The site on archaeal large ribosomal subunit protein uL24 poses a problem of mixed charge. Lysine and arginine lie close to glutamate and aspartate across a helical segment, several strands and a loop, so a charged binder side chain that pairs with one neighbour may repel the next. Much of the available nonpolar surface consists of the hydrocarbon stems of these same residues.

The target sequence is: MMIKSRKPRTQRKFRYTAPLHIRKKFVHVHLSKELRTKIKKRSIQAKSGDKVRIMRGKFKGKEGKISKIDLSESKIFVEGITQKKANGKEVPIPIDPSNLMIIELTERK

The starting binder, a nanobody (VHH) of 124 residues, is: QVQLVESGGGLVQAGGSLRLSCAASRRLDDVYSMAWFRQAPGKEREFVAKIRWSDGGTTYGDSVKGRFTISRDKGKNTVYLQMDSLKPEDTAVYYCAANDILLVSTSPGSFDYWGQGTQVTVSS

The predicted pose of the binder on its target:
């Protein structure tokens, strides 16, 4: 199913209502240069356990394993990437897949 | 297709240091992971350290963090393991290993190429 509107509200609705195979495309993450050469793809669907580098924002340059993938919100959580709340607890920060690069793969068969 | 040769093992007193080397038979592509494993008598092979050939990014086993340092010299096709603050429990045969894809796994089964090993003995 292809969405034709570019309005932000319509884009968010399409993501929440799309079939699973379309929603999986929203969590594709670019591969590192080395991996692209070996695998011959620019990006793949991220999996929990993949090691990523953060390419933009506050945590640029940090590396960590993917701990959770939220297909509904198209967000990825990375081990060690948290924010402290006023009560002192650390809460995982959701990261947009476009801000990540996969540098090491977990097993895929 | 890739042969690995370890050197630098030997006998050392507790608290001492050793540096292991592992030479690869040919130039390695940037997609390689290089690693050290060790096996004490009667124990399973244990992950020690891994390095990404491309950028030098490292991963360490919990038992060696802060004491061991893995490094590489791409020009010499060589990986090193600097072992400081050695303990008797570090006594083992140390193996160099490699894989031609960047995998997260530190399991011995994820590595396709292995050296013959070099003995490290730490006396008390």
């Amino acid at each position: 199913m292809m969405i034709k509107s570019r309005k932000p509200r319509t884009q968010r609705k399409f993501r929440y209502t799309a079939p699973l195979h379309i929603r999986k495309k929203f969590v594709h993450v670019h591969l590192s240069k080395e991996l692209r050469t070996k695998i011959k793809k620019r990006s793949i669907q991220a999996k929990s356990g993949d090691k990523v580098r953060i390419m933009r924002g506050k945590f640029k340059g940090k590396e960590g394993k993917i701990s959770k993938i939220d297909l509904s919100e198209s967000k990825i959580f990375v081990e060690g990437i948290t924010q402290k709340k006023a009560n002192g607890k650390e809460v995982p920060i959701p990261i947009d897949p476009s801000n990540l690069m996969i540098i090491e793969l977990t097993e895929r068969k | 297709q890739v042969q690995l040769v370890e050197s630098g093992g030997g006998l050392v007193q507790a608290g001492g240091s050793l540096r292991l080397s592992c030479a690869a038979s040919r130039r390695l592509d940037d997609v390689y992971s290089m690693a050290w494993f060790r096996q004490a008598p009667g124990k399973e092979r244990e992950f020690v350290a891994k390095i990404r050939w491309s950028d030098g990014g490292t991963t360490y086993g919990d038992s060696v963090k802060g004491r061991f340092t893995i490094s590489r010299d791409k020009g010499k096709n060589t990986v090193y393991l600097q072992m400081d603050s050695l303990k008797p429990e570090d006594t083992a045969v140390y193996y160099c290993a490699a894989n031609d894809i960047l995998l997260v796994s530190t399991s011995p089964g994820s590595f396709d190429y292995w050296g013959q090993g070099t003995q490290v003995t730490v006396s008390s």

Residues are numbered sequentially along each chain, not by an antibody convention. All structures and binding changes are computed by modelling each variant's interface, and none is measured. Each trial mutates the best binder so far, called the parent, and is compared with it.

## Trial 1: D112E

For the binder in complex with the target, D112E is predicted to enhance affinity. This CDR3 position makes no stable contact with the target as either aspartate or glutamate. The mutation keeps the negative charge and adds a methylene group, and the contacts do not explain the gain. The variant becomes the parent.

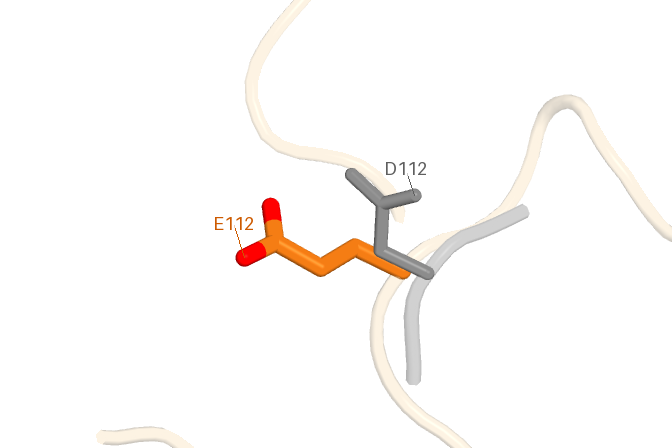
The binder's D112E has no target residue near enough to draw; in all close-ups the old side chain is gray, the new one orange and target residues blue. Each close-up shows one of several predicted models, with close polar atoms joined by dashes; the text goes by what most predictions agree on, which may be fewer bonds.

## Trial 2: S54Y

In comparison to the parent, the binder carrying S54Y shows a large loss of predicted affinity. In CDR2, S54 lies against the target's helical E34 and hydrogen-bonds to it. Tyrosine still touches E34 but forms no such bond, and the binder's V31 also loses contact with that glutamate. The bulky ring probably disturbs how CDR1 and CDR2 sit against the helix. The parent is retained.

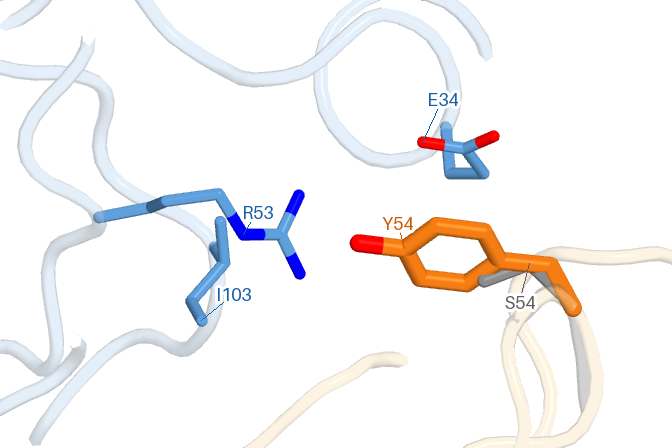
S54Y is shown with target residues E34, R53 and I103.

## Trial 3: V104N

As a result of V104N, predicted affinity decreases sharply. The binder's V104, in CDR3, nestles among the target's D50, K51, K65, E104, L105 and T106, and its backbone hydrogen-bonds to that of L105. With asparagine, the complex cannot be modelled with confidence. A polar amide is probably a poor match for the hydrocarbon stems that surround the valine. The mutation is discarded.

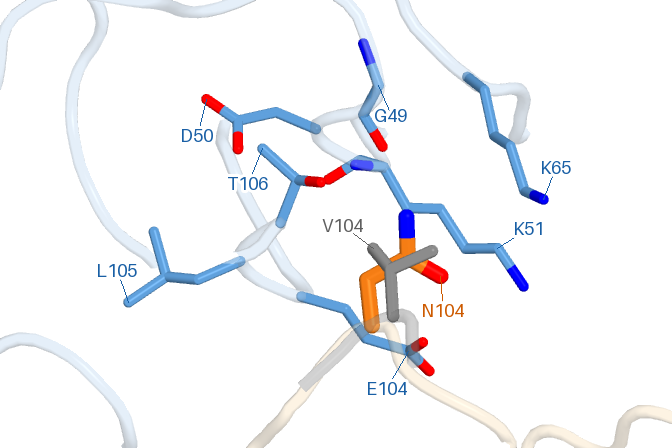
V104N is overlaid on the parent's pose, among target residues including D50, K51, K65 and L105.

## Trial 4: L103N

L103N is predicted to be a strongly affinity-reducing mutation. The binder's L103 rests on the target's L105 and lies between L102 and V104, the CDR3 residues that bond to the L105 backbone. The variant has no reliable bound arrangement. Leucine's shape and nonpolar character may help hold this stretch in register, and the parent keeps it.

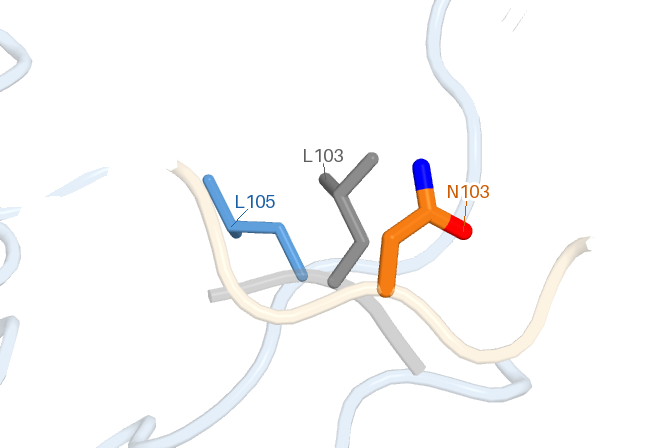
L103N is shown beside the target's L105.

## Trial 5: V104I

Relative to the parent, the binder carrying V104I shows a large predicted loss of affinity. Isoleucine preserves valine's nonpolar character and β-branch and adds only one carbon, yet its placement on the target is uncertain. The space between the target's K51, K65 and L105 appears to have little room to spare. The parent stands.

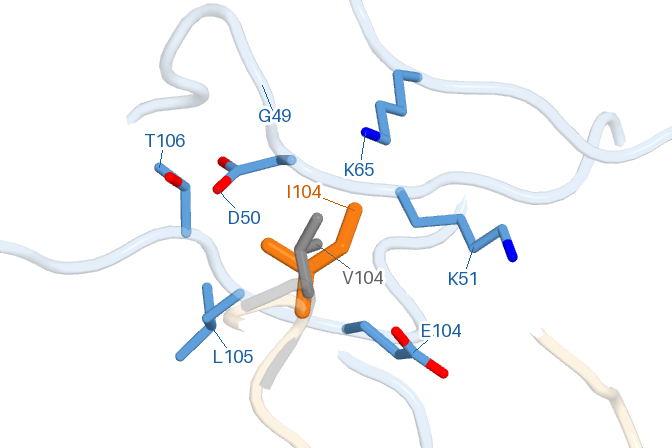
V104I is shown with target residues including K51, K65, L105 and T106.

## Trial 6: V104T

With V104T, modelled affinity decreases. Threonine has nearly the shape of valine and keeps the backbone bond to the target's L105, along with packing against D50, K51, E104 and L105. Contact with the target's K65 and T106 disappears, however, and the binder's L102 no longer reaches target L35. A new hydrogen bond from binder S110 to target E107 does not compensate.

The loss is smaller than with asparagine or isoleucine, suggesting that shape preserves the pose while a hydroxyl packs less well than the methyl it replaces. Valine is retained.

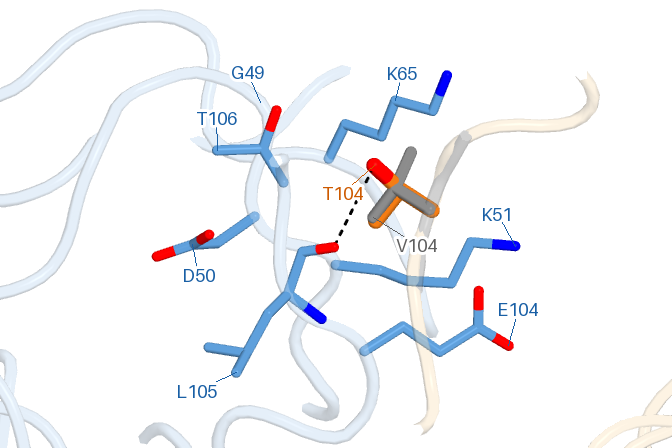
V104T is shown with target residues including D50, K51, K65 and T106.

## Trial 7: V104G

V104G is predicted to reduce affinity severely. Glycine removes the side chain that fits against the target's strands and loop, and no dependable pose emerges. It could in principle still bond to the target's L105 backbone, but lost packing and greater flexibility probably leave that pairing unsupported. The mutation is dropped.

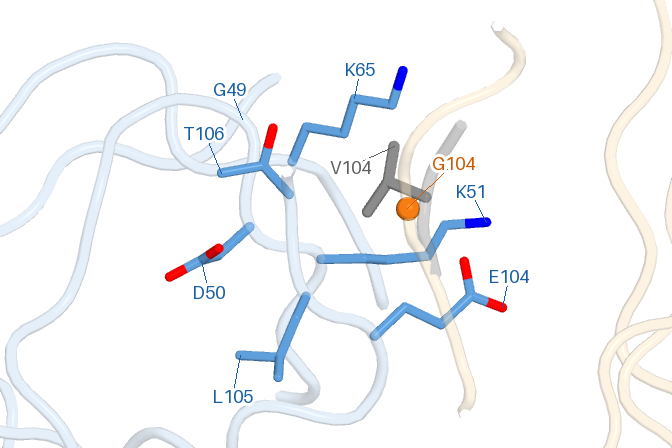
V104G is shown with target residues including D50, K51, E104 and L105.

## Trial 8: I101L

Compared with the parent, the binder carrying I101L shows essentially no change in predicted affinity. In CDR3, I101 packs against the target's helical K38, whereas leucine only grazes L35, K38 and L105. Several light contacts seem to substitute for a firmer one, so the exact branching may matter little here. The parent keeps isoleucine.

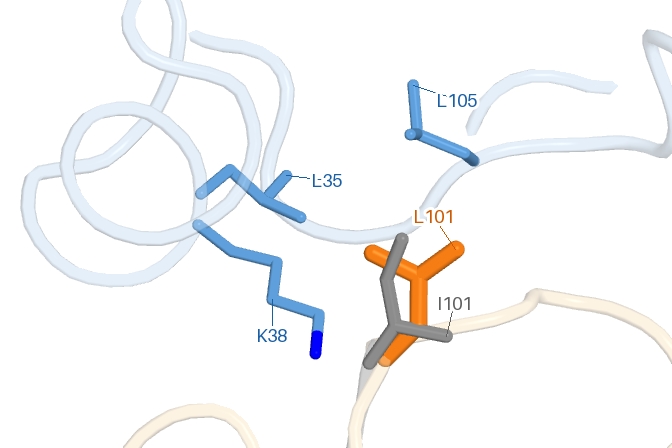
I101L is shown with target residues L35, K38 and L105.

## Trial 9: L103V

Following L103V, predicted affinity falls steeply. The leucine that contacts the target's L105 gives way to a shorter, β-branched side chain, and the model finds no convincing complex. Together with L103N, this suggests that nonpolar character alone is insufficient, and that leucine's reach or its influence on CDR3 conformation also matters. The parent is unchanged.

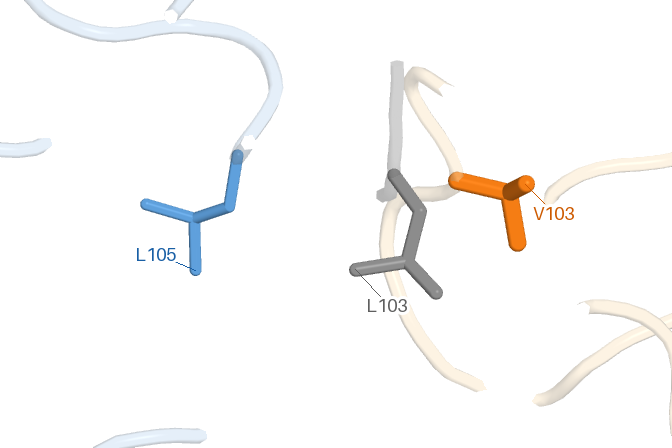
L103V is overlaid on the parent's pose, beside the target's L105.

## Trial 10: V31H and S54Y

The combination of V31H and S54Y is predicted to be strongly affinity-reducing. In the parent, V31 of CDR1 lies against the target's E34 and K38, while S54 hydrogen-bonds to E34. Placing two aromatic rings at this helix gives no trustworthy pose, possibly through crowding. S54Y alone already causes a large predicted loss, so the effect of histidine is unknown. Neither mutation is kept.

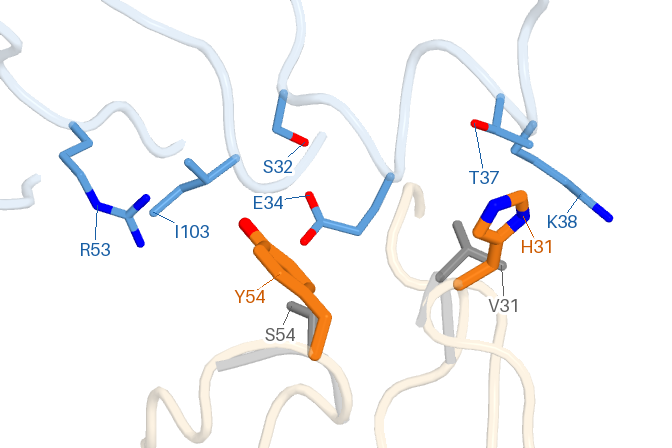
V31H and S54Y are overlaid on the parent's pose, with target residues including E34, T37, K38 and R53.

## Trial 11: V104S

Against the parent, the binder carrying V104S shows a large loss of computed affinity. Serine lacks the branched hydrocarbon that valine presents to the target's K51, K65 and L105, and the binding mode becomes uncertain. Since threonine holds its pose, the branch bearing a methyl group seems important for seating this residue. Valine stays.

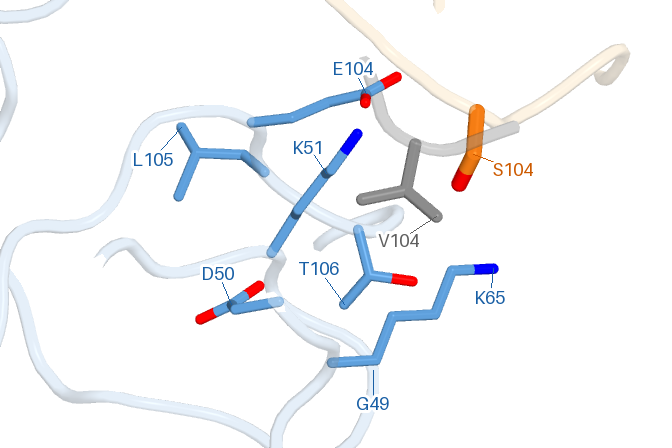
V104S is shown with target residues including K51, K65, E104 and L105.

## Trial 12: D30N and R52K

As a result of D30N and R52K together, predicted affinity drops substantially. The binder's D30, in CDR1, sits near the like-charged target E34. Its R52, in CDR2, forms salt bridges to the target's E63 and E104 and packs against E104, despite the nearby positive K51 and R53.

Asparagine should relieve a repulsion and lysine conserves a charge, but the variant cannot be placed reliably. This trial does not separate the two effects, and both mutations are set aside.

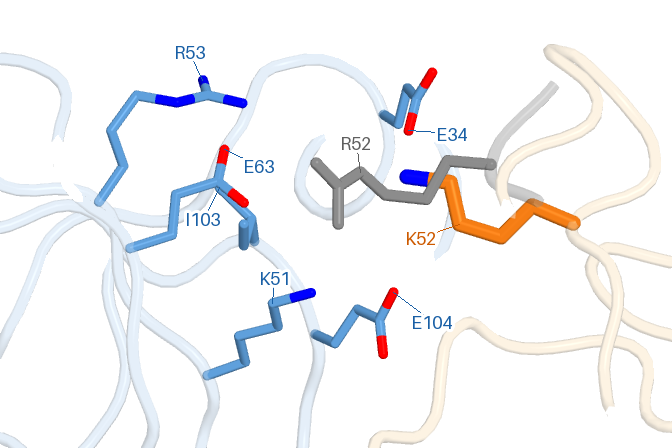
The R52K mutation is shown with target residues including K51, R53, E63 and E104.

## Trial 13: V104Q

V104Q is predicted to weaken binding greatly. Glutamine is longer than valine, polar and unbranched at the β-carbon. Its amide could in principle bond to the target's D50 or K51, but no well-defined complex results. This again points to a need for compact nonpolar packing despite the charged surroundings. The parent is retained.

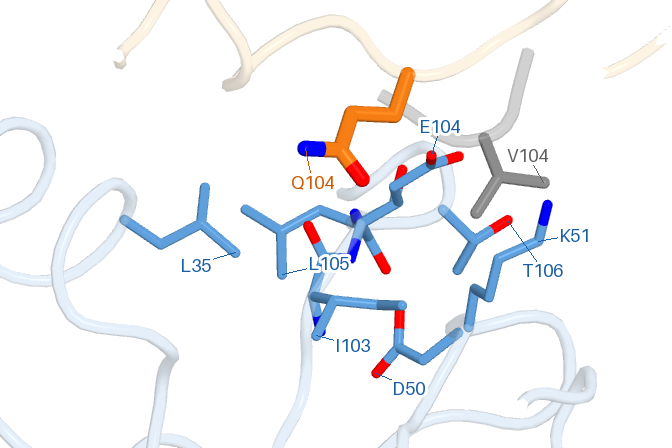
V104Q is overlaid on the parent's pose, with target residues including D50, K51, E104 and L105.

## Trial 14: S54G and G109S

In comparison to the parent, the binder carrying S54G and G109S shows a gain in predicted affinity. Glycine at 54 gives up the hydrogen bond to the target's E34 and only brushes that residue. Position 109, in CDR3, has no stable target contact before or after.

The contacts do not account for the gain, and neither mutation can be credited alone. The serine hydrogen bond is dispensable in this combination, which supports bulk as the likelier problem with S54Y. The double mutant becomes the parent.

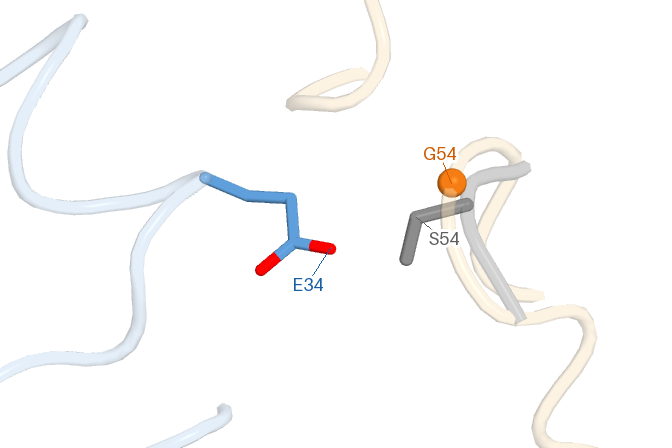
The S54G mutation is shown beside the target's E34.

## Trial 15: R52K

With R52K alone, predicted affinity decreases sharply. The parent's arginine spans the target's E63 and E104, whereas the lysine variant yields no credible pose. Arginine's longer reach and broad guanidinium group probably let it engage both carboxylates in a way that lysine's ammonium group cannot. R52K could therefore suffice to explain trial 12, leaving the effect of D30N unknown. Arginine stays.

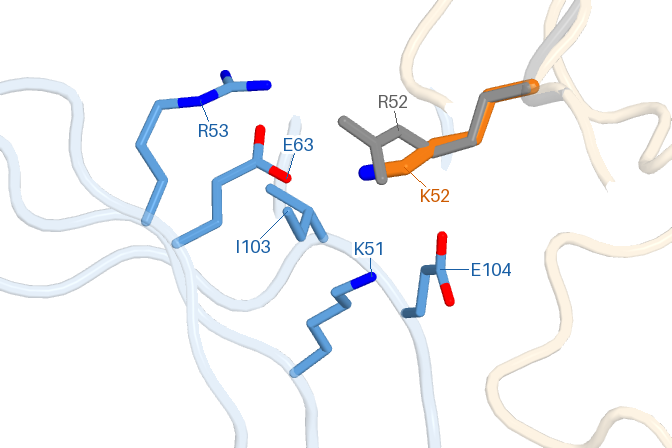
R52K is overlaid on the parent's pose, with target residues including K51, R53, E63 and E104.

## Trial 16: K50R

K50R is predicted to be a strongly affinity-reducing mutation. In CDR2, K50 forms a salt bridge with the target's E104. Arginine maintains it but brings positive charge close to the target's K51, and the binder's L102 loses contact with target L35. Repulsion and a small shift in packing are plausible causes, so the two basic residues appear no more interchangeable here than at 52. The parent keeps lysine.

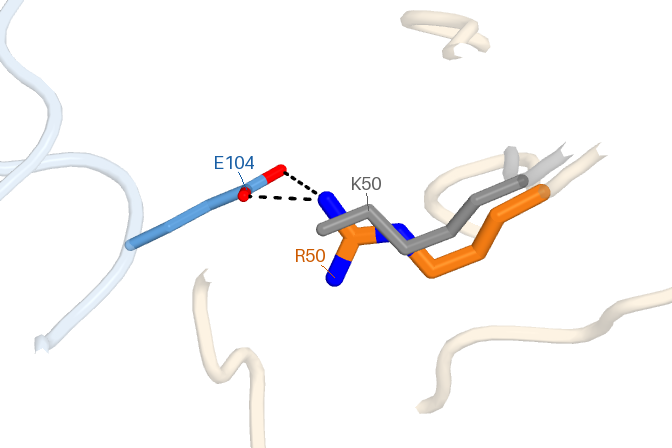
K50R is shown beside the target's E104.

## Trial 17: V104I

Relative to the current parent, which includes S54G and G109S, the binder carrying V104I again shows a large loss of predicted affinity. This time a pose is resolved. Isoleucine keeps the backbone bond to the target's L105 and packs against K51, K65, L105 and T106, but loses D50 and E104. The binder's D100 gains a backbone hydrogen bond to target K38 without offsetting the loss. The extra carbon probably keeps the side chain from seating fully, and valine is retained.

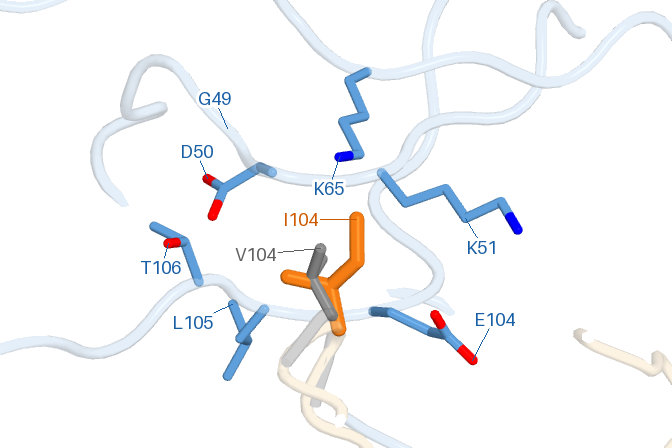
V104I is shown with target residues including D50, K51, K65 and E104.

## Trial 18: V31T

As a result of V31T, predicted affinity increases. In this parent, V31 packs against E34, L35 and K38 on the target's helix. Threonine keeps E34 and K38 and exchanges L35 for T37. The binder's L102 also shifts from target L35 to E34, and its D100 gains a backbone hydrogen bond to target K38.

A side chain of similar shape but greater polarity may suit this charged helix face, although no hydrogen bond from the threonine itself is seen. The variant becomes the parent.

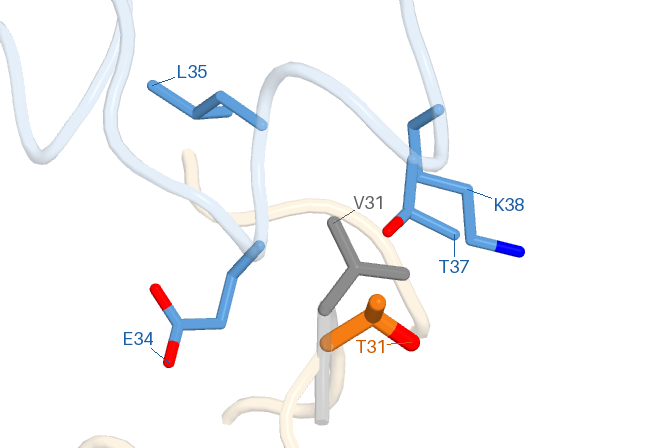
V31T is shown with target residues E34, L35, T37 and K38.

## Trial 19: R52H and L102I

Together, R52H and L102I are predicted to reduce affinity severely. In the parent, R52 bridges the target's E63 and E104, while L102 packs against target E34 and E104 and pairs with the L105 backbone. The variant has no dependable pose. Histidine is shorter than arginine and mostly uncharged at neutral pH, and isoleucine's β-branch could disturb the backbone pairing, so either may contribute. Neither is carried forward.

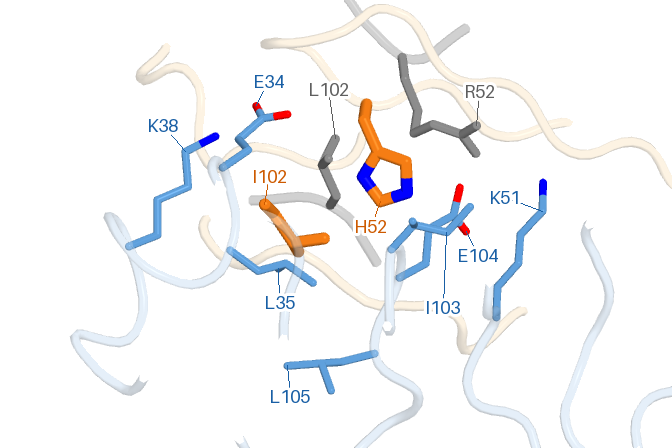
R52H and L102I are shown with target residues including E34, K51, E104 and L105.

## What the predictions favor

The best design is the variant from trial 18, carrying V31T, S54G, G109S and D112E. Its interface is modelled with confidence, and its predicted affinity is far above that of the starting binder.

Its sequence is: QVQLVESGGGLVQAGGSLRLSCAASRRLDDTYSMAWFRQAPGKEREFVAKIRWGDGGTTYGDSVKGRFTISRDKGKNTVYLQMDSLKPEDTAVYYCAANDILLVSTSPSSFEYWGQGTQVTVSS

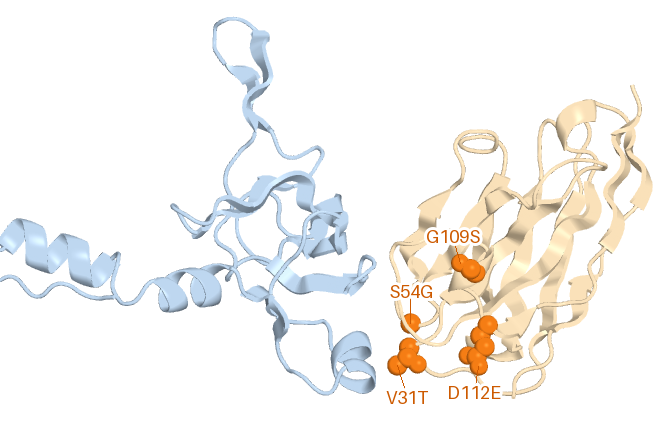
The final complex is shown with the target in pale blue, the binder in pale orange and side chains that differ from the start as orange spheres.

The predictions favor a CDR3 that pairs with the target's L105 backbone through binder residues 102 and 104. Position 104 calls for valine, as the larger, smaller and more polar replacements tried all lower predicted affinity. Leucine is preferred at 103 over asparagine or valine, even though it makes no steady target contact in the final model. Position 101 tolerates isoleucine or leucine near the target's K38, which also forms a salt bridge with binder D100.

On the target's strands, the predictions favor lysine at binder position 50, paired with target E104, and arginine at 52, spanning target E63 and E104. In the final model, the binder's D55 also pairs with target R53, and its T59 hydrogen-bonds to target K51. At the target's helix, compact side chains fare best, with threonine at binder position 31 and glycine at 54, the latter tested only alongside G109S. The retained S109 and E112 make no steady target contact, and their roles remain unexplained.

The changes to avoid are a bulky ring at 54, lysine–arginine exchanges at 50 or 52, and substitutions at 103 or 104, even those that look conservative.